Designing a minibinder against ribosomal protein uL24

The starting design was a 64-residue minibinder whose two helices lay against the target, large ribosomal subunit protein uL24 from Cystobacterineae.

Target sequence: MQKLKVGDTVQVQAGAEASEKTPATKRGKVLKIDRESGRVTVEGLRLVKRHLRKTPQNPEGGIVEKPGTIALASLQVVCAKCDKATRVGIKTEGEKHQRFCKKCKALID

Starting design: PYDPDVMSEREFRDMMPALVDRMINEIVEALENGESEDEVEDIIEDYYELFTLVARVYRRSLQQ

The predicted pose of the binder on its target:
Amino acid sequence: MQKLKVGDTVQVQAGAEASEKTPATKRGKVLKIDRESGRVTVEGLRLVKRHLRKTPQNPEGGIVEKPGTIALASLQVVCAKCDKATRVGIKTEGEKHQRFCKKCKALID
Amino acid sequence: PYDPDVMSEREFRDMMPALVDRMINEIVEALENGESEDEVEDIIEDYYELFTLVARVYRRSLQQ
Repeated sequence: MQKLKVGDTVQVQAGAEASEKTPATKRGKVLKIDRESGRVTVEGLRLVKRHLRKTPQNPEGGIVEKPGTIALASLQVVCAKCDKATRVGIKTEGEKHQRFCKKCKALID
Repeated sequence: PYDPDVMSEREFRDMMPALVDRMINEIVEALENGESEDEVEDIIEDYYELFTLVARVYRRSLQQ
């Protein structure tokens, strides 16, 4: 849980449901994390704009189902040094907990 | 106490396979890069946390 922090840049990993081929370009900054619900608010990113089920009666209903929140399980942190979505490791020195990129090993902070 | 983000059965059934697929892809990449079995175990541990989170959220939805 401490691997994701407010202010991190994250990338959405749910591209298989996109109607087009998904380049991994859906990124944004974390604004709020709700650990109890497993939902994250990401600046400028709304995954629901292309939701699969639109009904004729409510063509806009599925689009705005959960505006501004994304499942935490669908996100990965983007490392600024290697510019890739990555898993984050924790390095503890005394009372300091430092995060690092598992791909390039750079500290994330 | 109220949780406005209720996970439906449909959402759960969609999300779990997607997580498994992501885990498999990361394991395949690690093996292709020559990473040790320790890295594979670390991947599995990280995804275990995600699986249990998703299951916990869904369990809460069933009790409403």

The binder's M15, L19, L50 and L53 covered target A71, L72 and A73, while binder R22 hydrogen-bonded to the A73 backbone. Nearby, the binder's acidic E26, E39, D42 and D46 formed salt bridges with target R87. All structures and effects here came from computer modelling of the interface, and none was measured in a laboratory.

Each variant made replacements in the working design, meaning the best binder up to that point.

1. The first variant changed D to L at position 3, in a loop that grazed target S37, and I to E at position 43, which rested against target R87. It underperformed badly in silico and was dropped. No reliable pose emerged, but losing nonpolar contact with R87 and crowding another acid into an acidic patch may have been responsible.

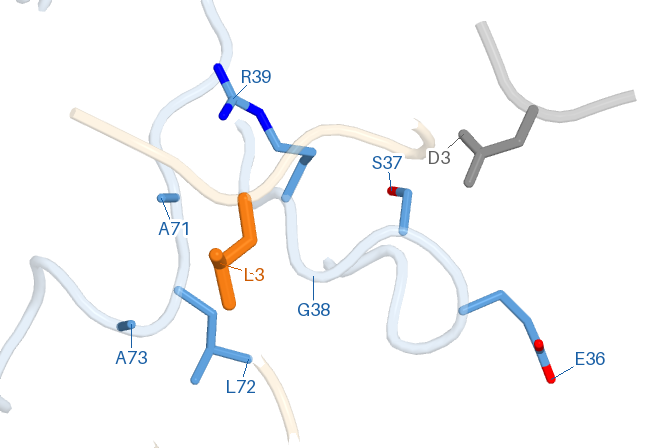
D to L at position 3, overlaid on the earlier pose near target S37, with the old side chain gray, the new one orange and target residues blue. Dashes in these pictures mark polar contacts in a single prediction; the description keeps to bonds found in a majority of the models.

2. Next came M to S at position 15, which touched target A71, with E to Q at position 39 and I to Q at position 43, both partners of target R87. The modelled interaction got much weaker, and the starting design stayed. The binder could not be placed with confidence, perhaps because hydrophobic packing and a salt bridge were removed together.

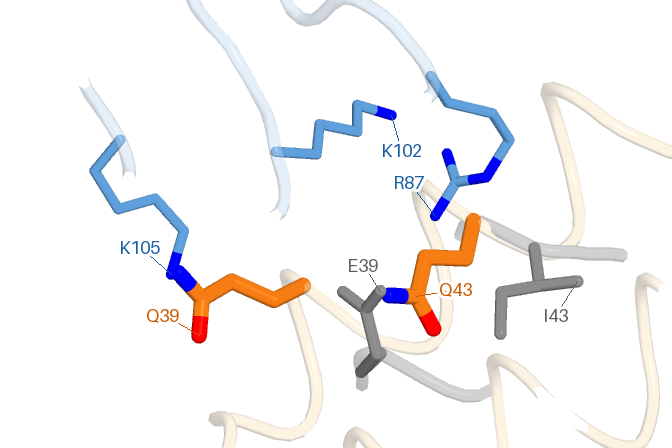
E to Q at position 39 and I to Q at position 43, near target R87 and K102.

3. R to M at position 22 was paired with L to R at position 50. The old arginine had touched target Q13 and bonded to the backbone of target A73, a residue the leucine also contacted. Predicted binding was about level, so neither replacement was kept. M22 still touched Q13, and R50 hydrogen-bonded to the target backbone at A73 and L75. Salt bridges lost by binder D42 and D46 may have cancelled that gain.

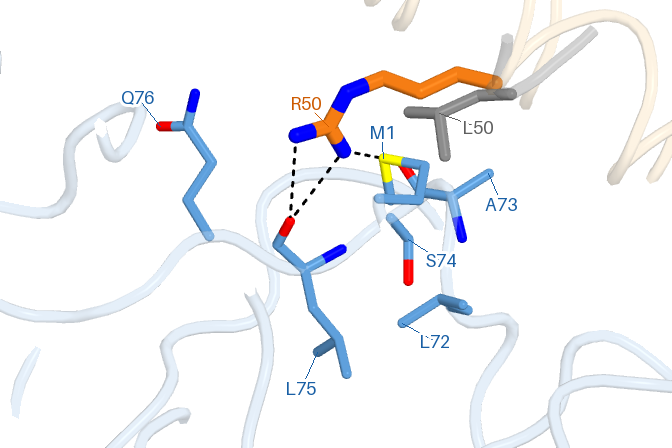
L to R at position 50, beside target A73 and L75.

4. In the first helix, P to A at position 17 and A to N at position 18 replaced residues without lasting target contacts. This variant outperformed the start in silico and became the working design. N18 now lay against target A14, while A17 remained off the interface. The added contact may have helped, as may removing a proline, which tends to disrupt helices.

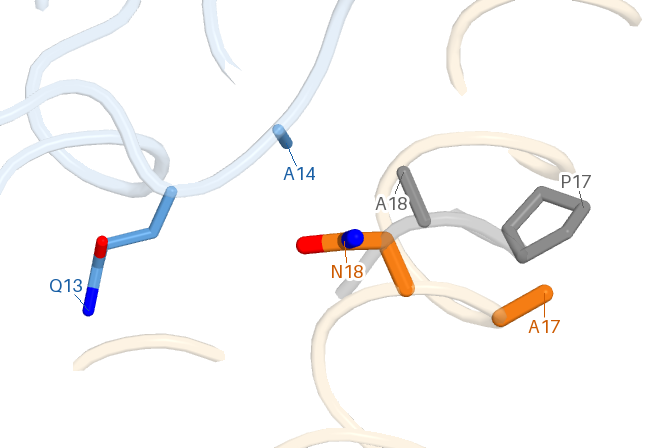
P to A at position 17 and A to N at position 18, near target Q13 and A14.

5. R to E at position 10 and A to S at position 17, both off the interface, accompanied R to K at position 56, which brushed target R35 and E36. The modelled interaction was essentially unchanged, and the working design stood. None of the new residues engaged the target steadily, so probably little was at stake.

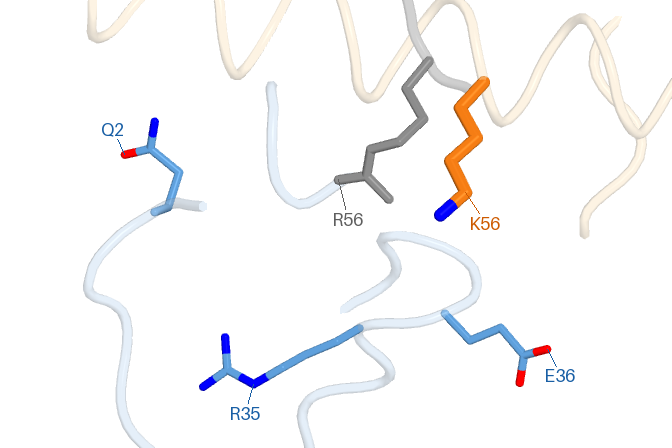
R to K at position 56, near target R35 and E36.

6. A to S at position 17 recurred, now with V to I at position 28 and E to Y at position 41. None of the old residues had a regular target partner. The variant performed about equally in silico and was set aside. The new side chains found no partners either, which likely explained the tolerance.

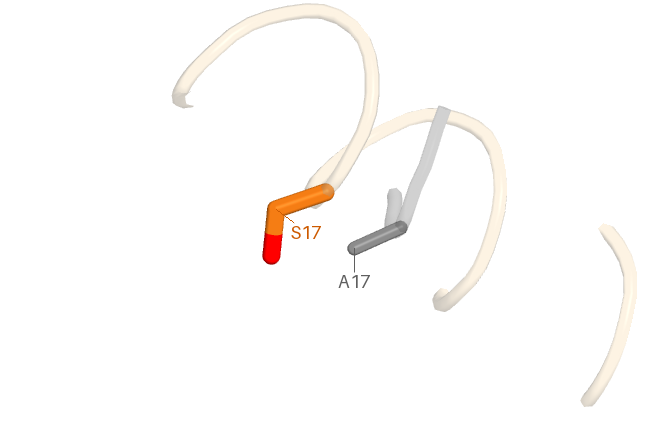
A to S at position 17, with no target residue close enough to draw.

7. L to D at position 50 and L to A at position 53 replaced leucines that covered target M1, A73 and L72. The pair was predicted to weaken binding severely and was rejected. No dependable pose was found. Burying an aspartate costs it its surrounding water, and alanine fills less space than leucine, so either could have spoiled the hydrophobic centre.

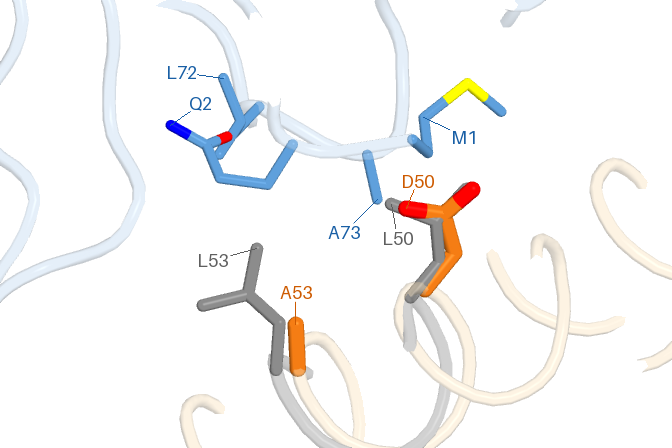
L to D at position 50 and L to A at position 53, by target M1, L72 and A73.

8. D to K at position 46 reversed a charge that paired with target R87 and K102, and R to V at position 60 replaced a hydrogen-bond donor to the backbone of target E36. The variant fell far below the working design in silico and was discarded. Its placement was uncertain, though repulsion between lysine and the basic target patch was a plausible cause.

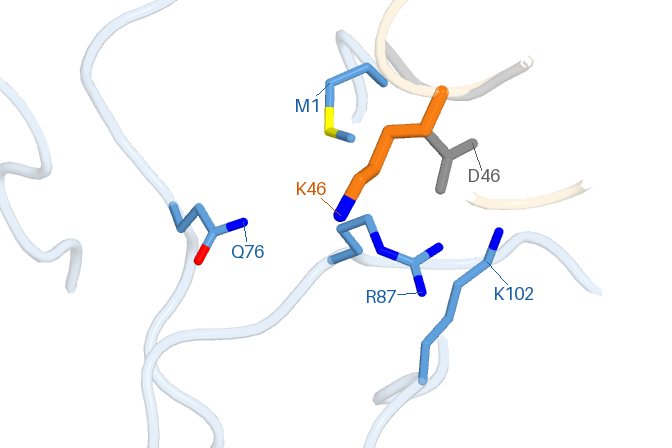
D to K at position 46, overlaid on the earlier pose near target R87 and K102.

9. N to D at position 25 and R to Y at position 59 altered one residue in each helix, neither in sustained contact with the target. Predicted binding hardly moved, and the working design was retained. Both new residues also stayed clear, suggesting that these sites contributed little.

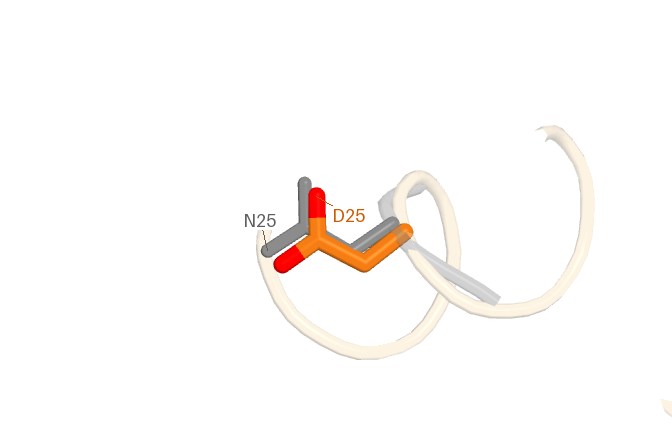
N to D at position 25, with no target residue within drawing range.

10. This variant combined D to Y at position 5, M to L at position 15 and R to H at position 60. In the working design, D5 had no stable partner, M15 touched target A71, and R60 bonded to the backbone of target E36. The modelled interaction got stronger, and all three were carried forward. Y5 lay against target R39 and hydrogen-bonded to it, L15 kept the A71 contact, and H60 let go of E36. Binder E11 also gained a salt bridge to R39, N18 a hydrogen bond to the backbone of target Q13, and V57 contact with target S37. Tyrosine's ring and hydroxyl suit an arginine partner and may have helped, but its contribution was not isolated.

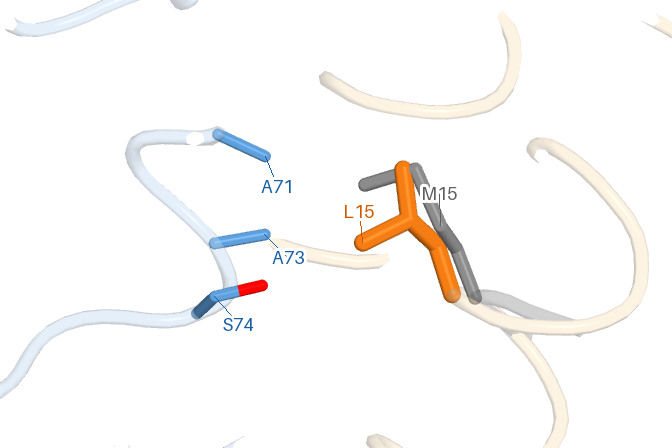
M to L at position 15, beside target A71, A73 and S74.

11. L to I at position 15, R to L at position 22 and E to N at position 26 changed the first helix where it met target A71, Q13 and A73, and R87, respectively. The variant underperformed by a wide margin in silico and was not kept. I15 and N26 made only glancing contact, and L22 touched Q13 but could not bond to the A73 backbone. Binder N18, E49 and L53 also lost interactions, suggesting a general loosening.

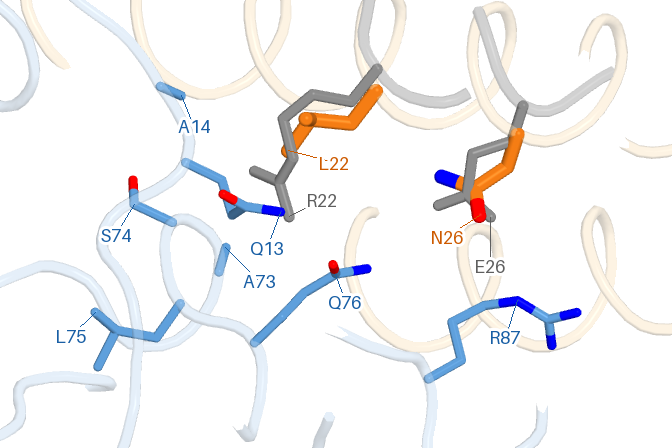
R to L at position 22 and E to N at position 26, near target Q13, A73 and R87.

12. At the binder's amino terminus, P to N at position 1 and Y to P at position 2 replaced loop residues with no persistent target contact. They were predicted to strengthen binding and entered the working design. Neither new residue held on to the target, so the contacts did not explain the gain.

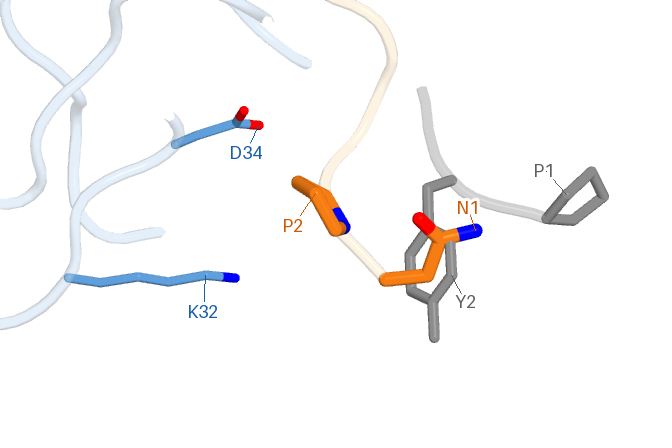
P to N at position 1 and Y to P at position 2, with the old binder overlaid on the new pose near target K32 and D34.

13. L to H at position 15, R to H at position 22 and E to F at position 26 again replaced the partners of target A71, Q13, A73 and R87. The modelled interaction became far weaker, and the variant was dropped. H15 only skimmed the target, while H22 and F26 touched Q13 and R87 without the former hydrogen bond and salt bridge. The binder shifted, gaining a backbone hydrogen bond between its D42 and R87 but losing polar links to target R39 and Q13. The rings probably could not match the shape and charge of the old side chains.

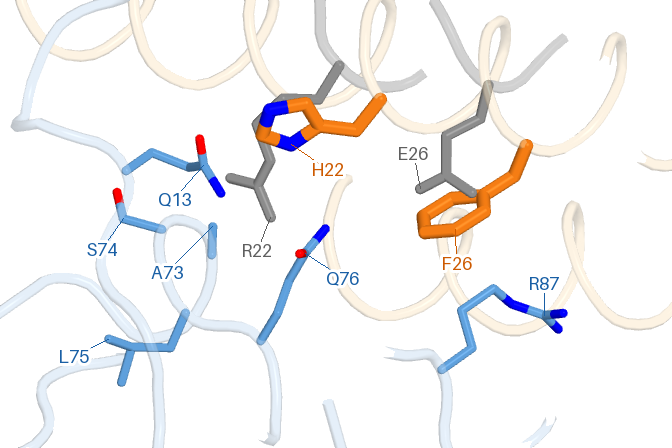
R to H at position 22 and E to F at position 26, near target Q13, A73 and R87.

14. P to V at position 4, off the interface, came with E to H at position 26 and I to K at position 43, both of which contacted target R87. Binding was predicted to weaken greatly, so the working design stayed. No trustworthy pose resulted. Removing an acid and adding a positive charge beside R87 likely eroded the electrostatic match.

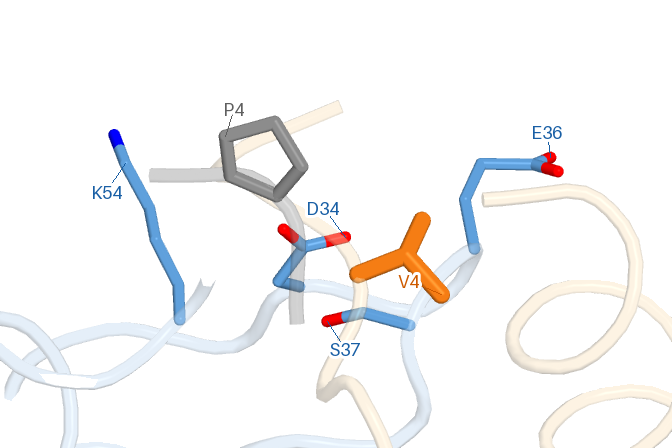
P to V at position 4, overlaid on the earlier pose near target D34, E36 and S37.

15. Y to D at position 5 and N to A at position 18 restored two starting residues. Y5 had engaged target R39, and N18 target Q13 and A14. This variant underperformed heavily in silico and was rejected. D5 scarcely reached the target and A18 had no steady partner. The binder moved, its L15 slid from target A71 to A73 and S74, and salt bridges to target K3 and K102 were lost. Together, Y5 and N18 seemed to help hold the orientation.

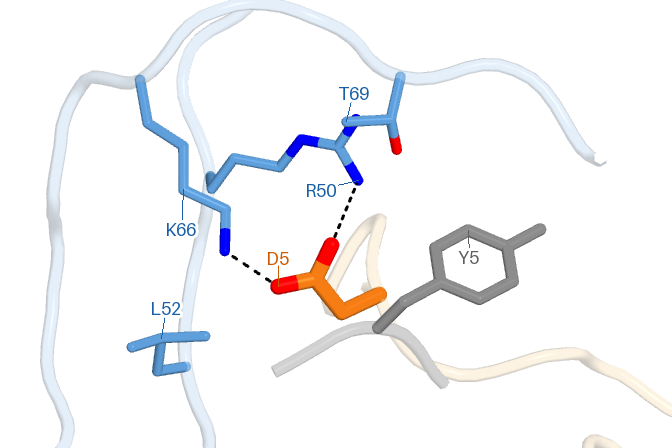
Y to D at position 5, with the old binder overlaid on the new pose near target K66 and T69.

16. Y to H at position 5 and L to F at position 15 changed the residues lying on target R39 and A71. The modelled interaction weakened sharply, and neither was adopted. H5 touched R39 without a hydrogen bond, while F15 spread onto target A16, E17 and A73 as well. In the shifted pose, binder E11 lost its salt bridge and N18 traded its contacts for one with target G15. The bulkier phenylalanine may have displaced the helix, although histidine could share the blame.

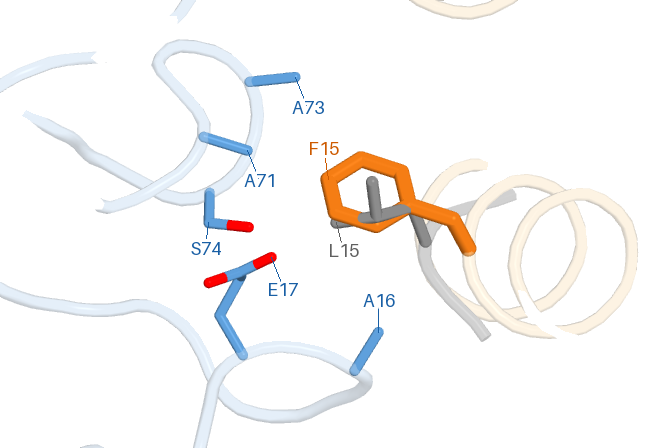
L to F at position 15, among target A16, E17, A71 and A73.

17. E to D at position 26 shortened a partner of target R87, D to N at position 46 neutralized a partner of target K3, R87 and K102, and V to I at position 57 enlarged a residue on target S37. The combination was predicted to weaken binding greatly and was discarded. D26 and I57 preserved their contacts, but N46 formed no salt bridges, and binder E49 lost its bridge to K3. The missing charge at position 46 was the likeliest cause, though it was not tested alone.

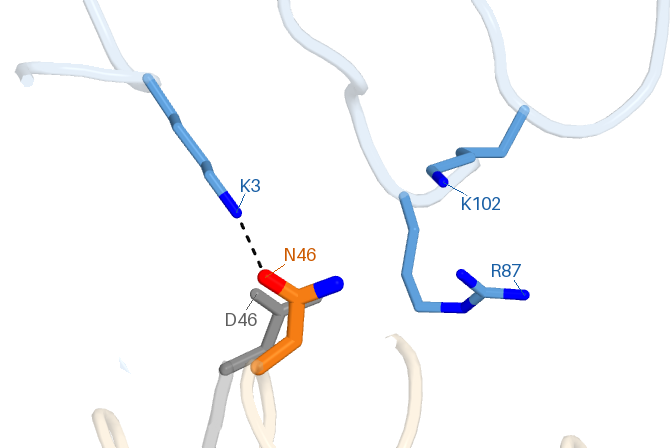
D to N at position 46, near target K3, R87 and K102.

The best design was variant 12, which included the replacements from variants 4 and 10 and far outperformed the start in silico.

Final design: NPDPYVMSEREFRDLMANLVDRMINEIVEALENGESEDEVEDIIEDYYELFTLVARVYRHSLQQ

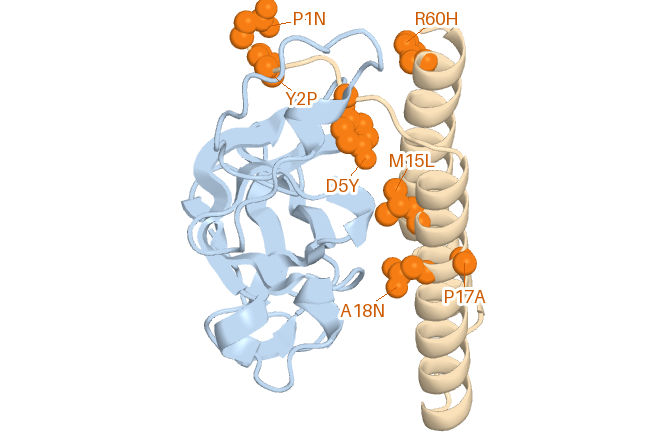
The final complex, with the target pale blue, the binder pale orange and side chains that differ from the start as orange spheres.

Against this target, the predictions favored an aliphatic centre, with binder leucines 15, 19, 50 and 53 over target A71 to A73. Beside it, they favored acids at binder positions 26, 39, 42, 46 and 49 facing target K3, R87 and K102, with the nonpolar binder I43 against R87. Hydrogen-bond donors at binder positions 18 and 22 reached the target backbone, and binder Y5 and E11 held target R39. Arginine at position 50 was tolerated alongside methionine at 22, possibly because it took over the backbone bonding.

Because replacements always came in groups, advice on single positions remains an inference. The predictions favored avoiding a neutral or positive residue at 46, polar or charged ones at 43, aspartate at 50 with alanine at 53, rings at 15, and the loss of hydrogen bonds from Y5 and N18.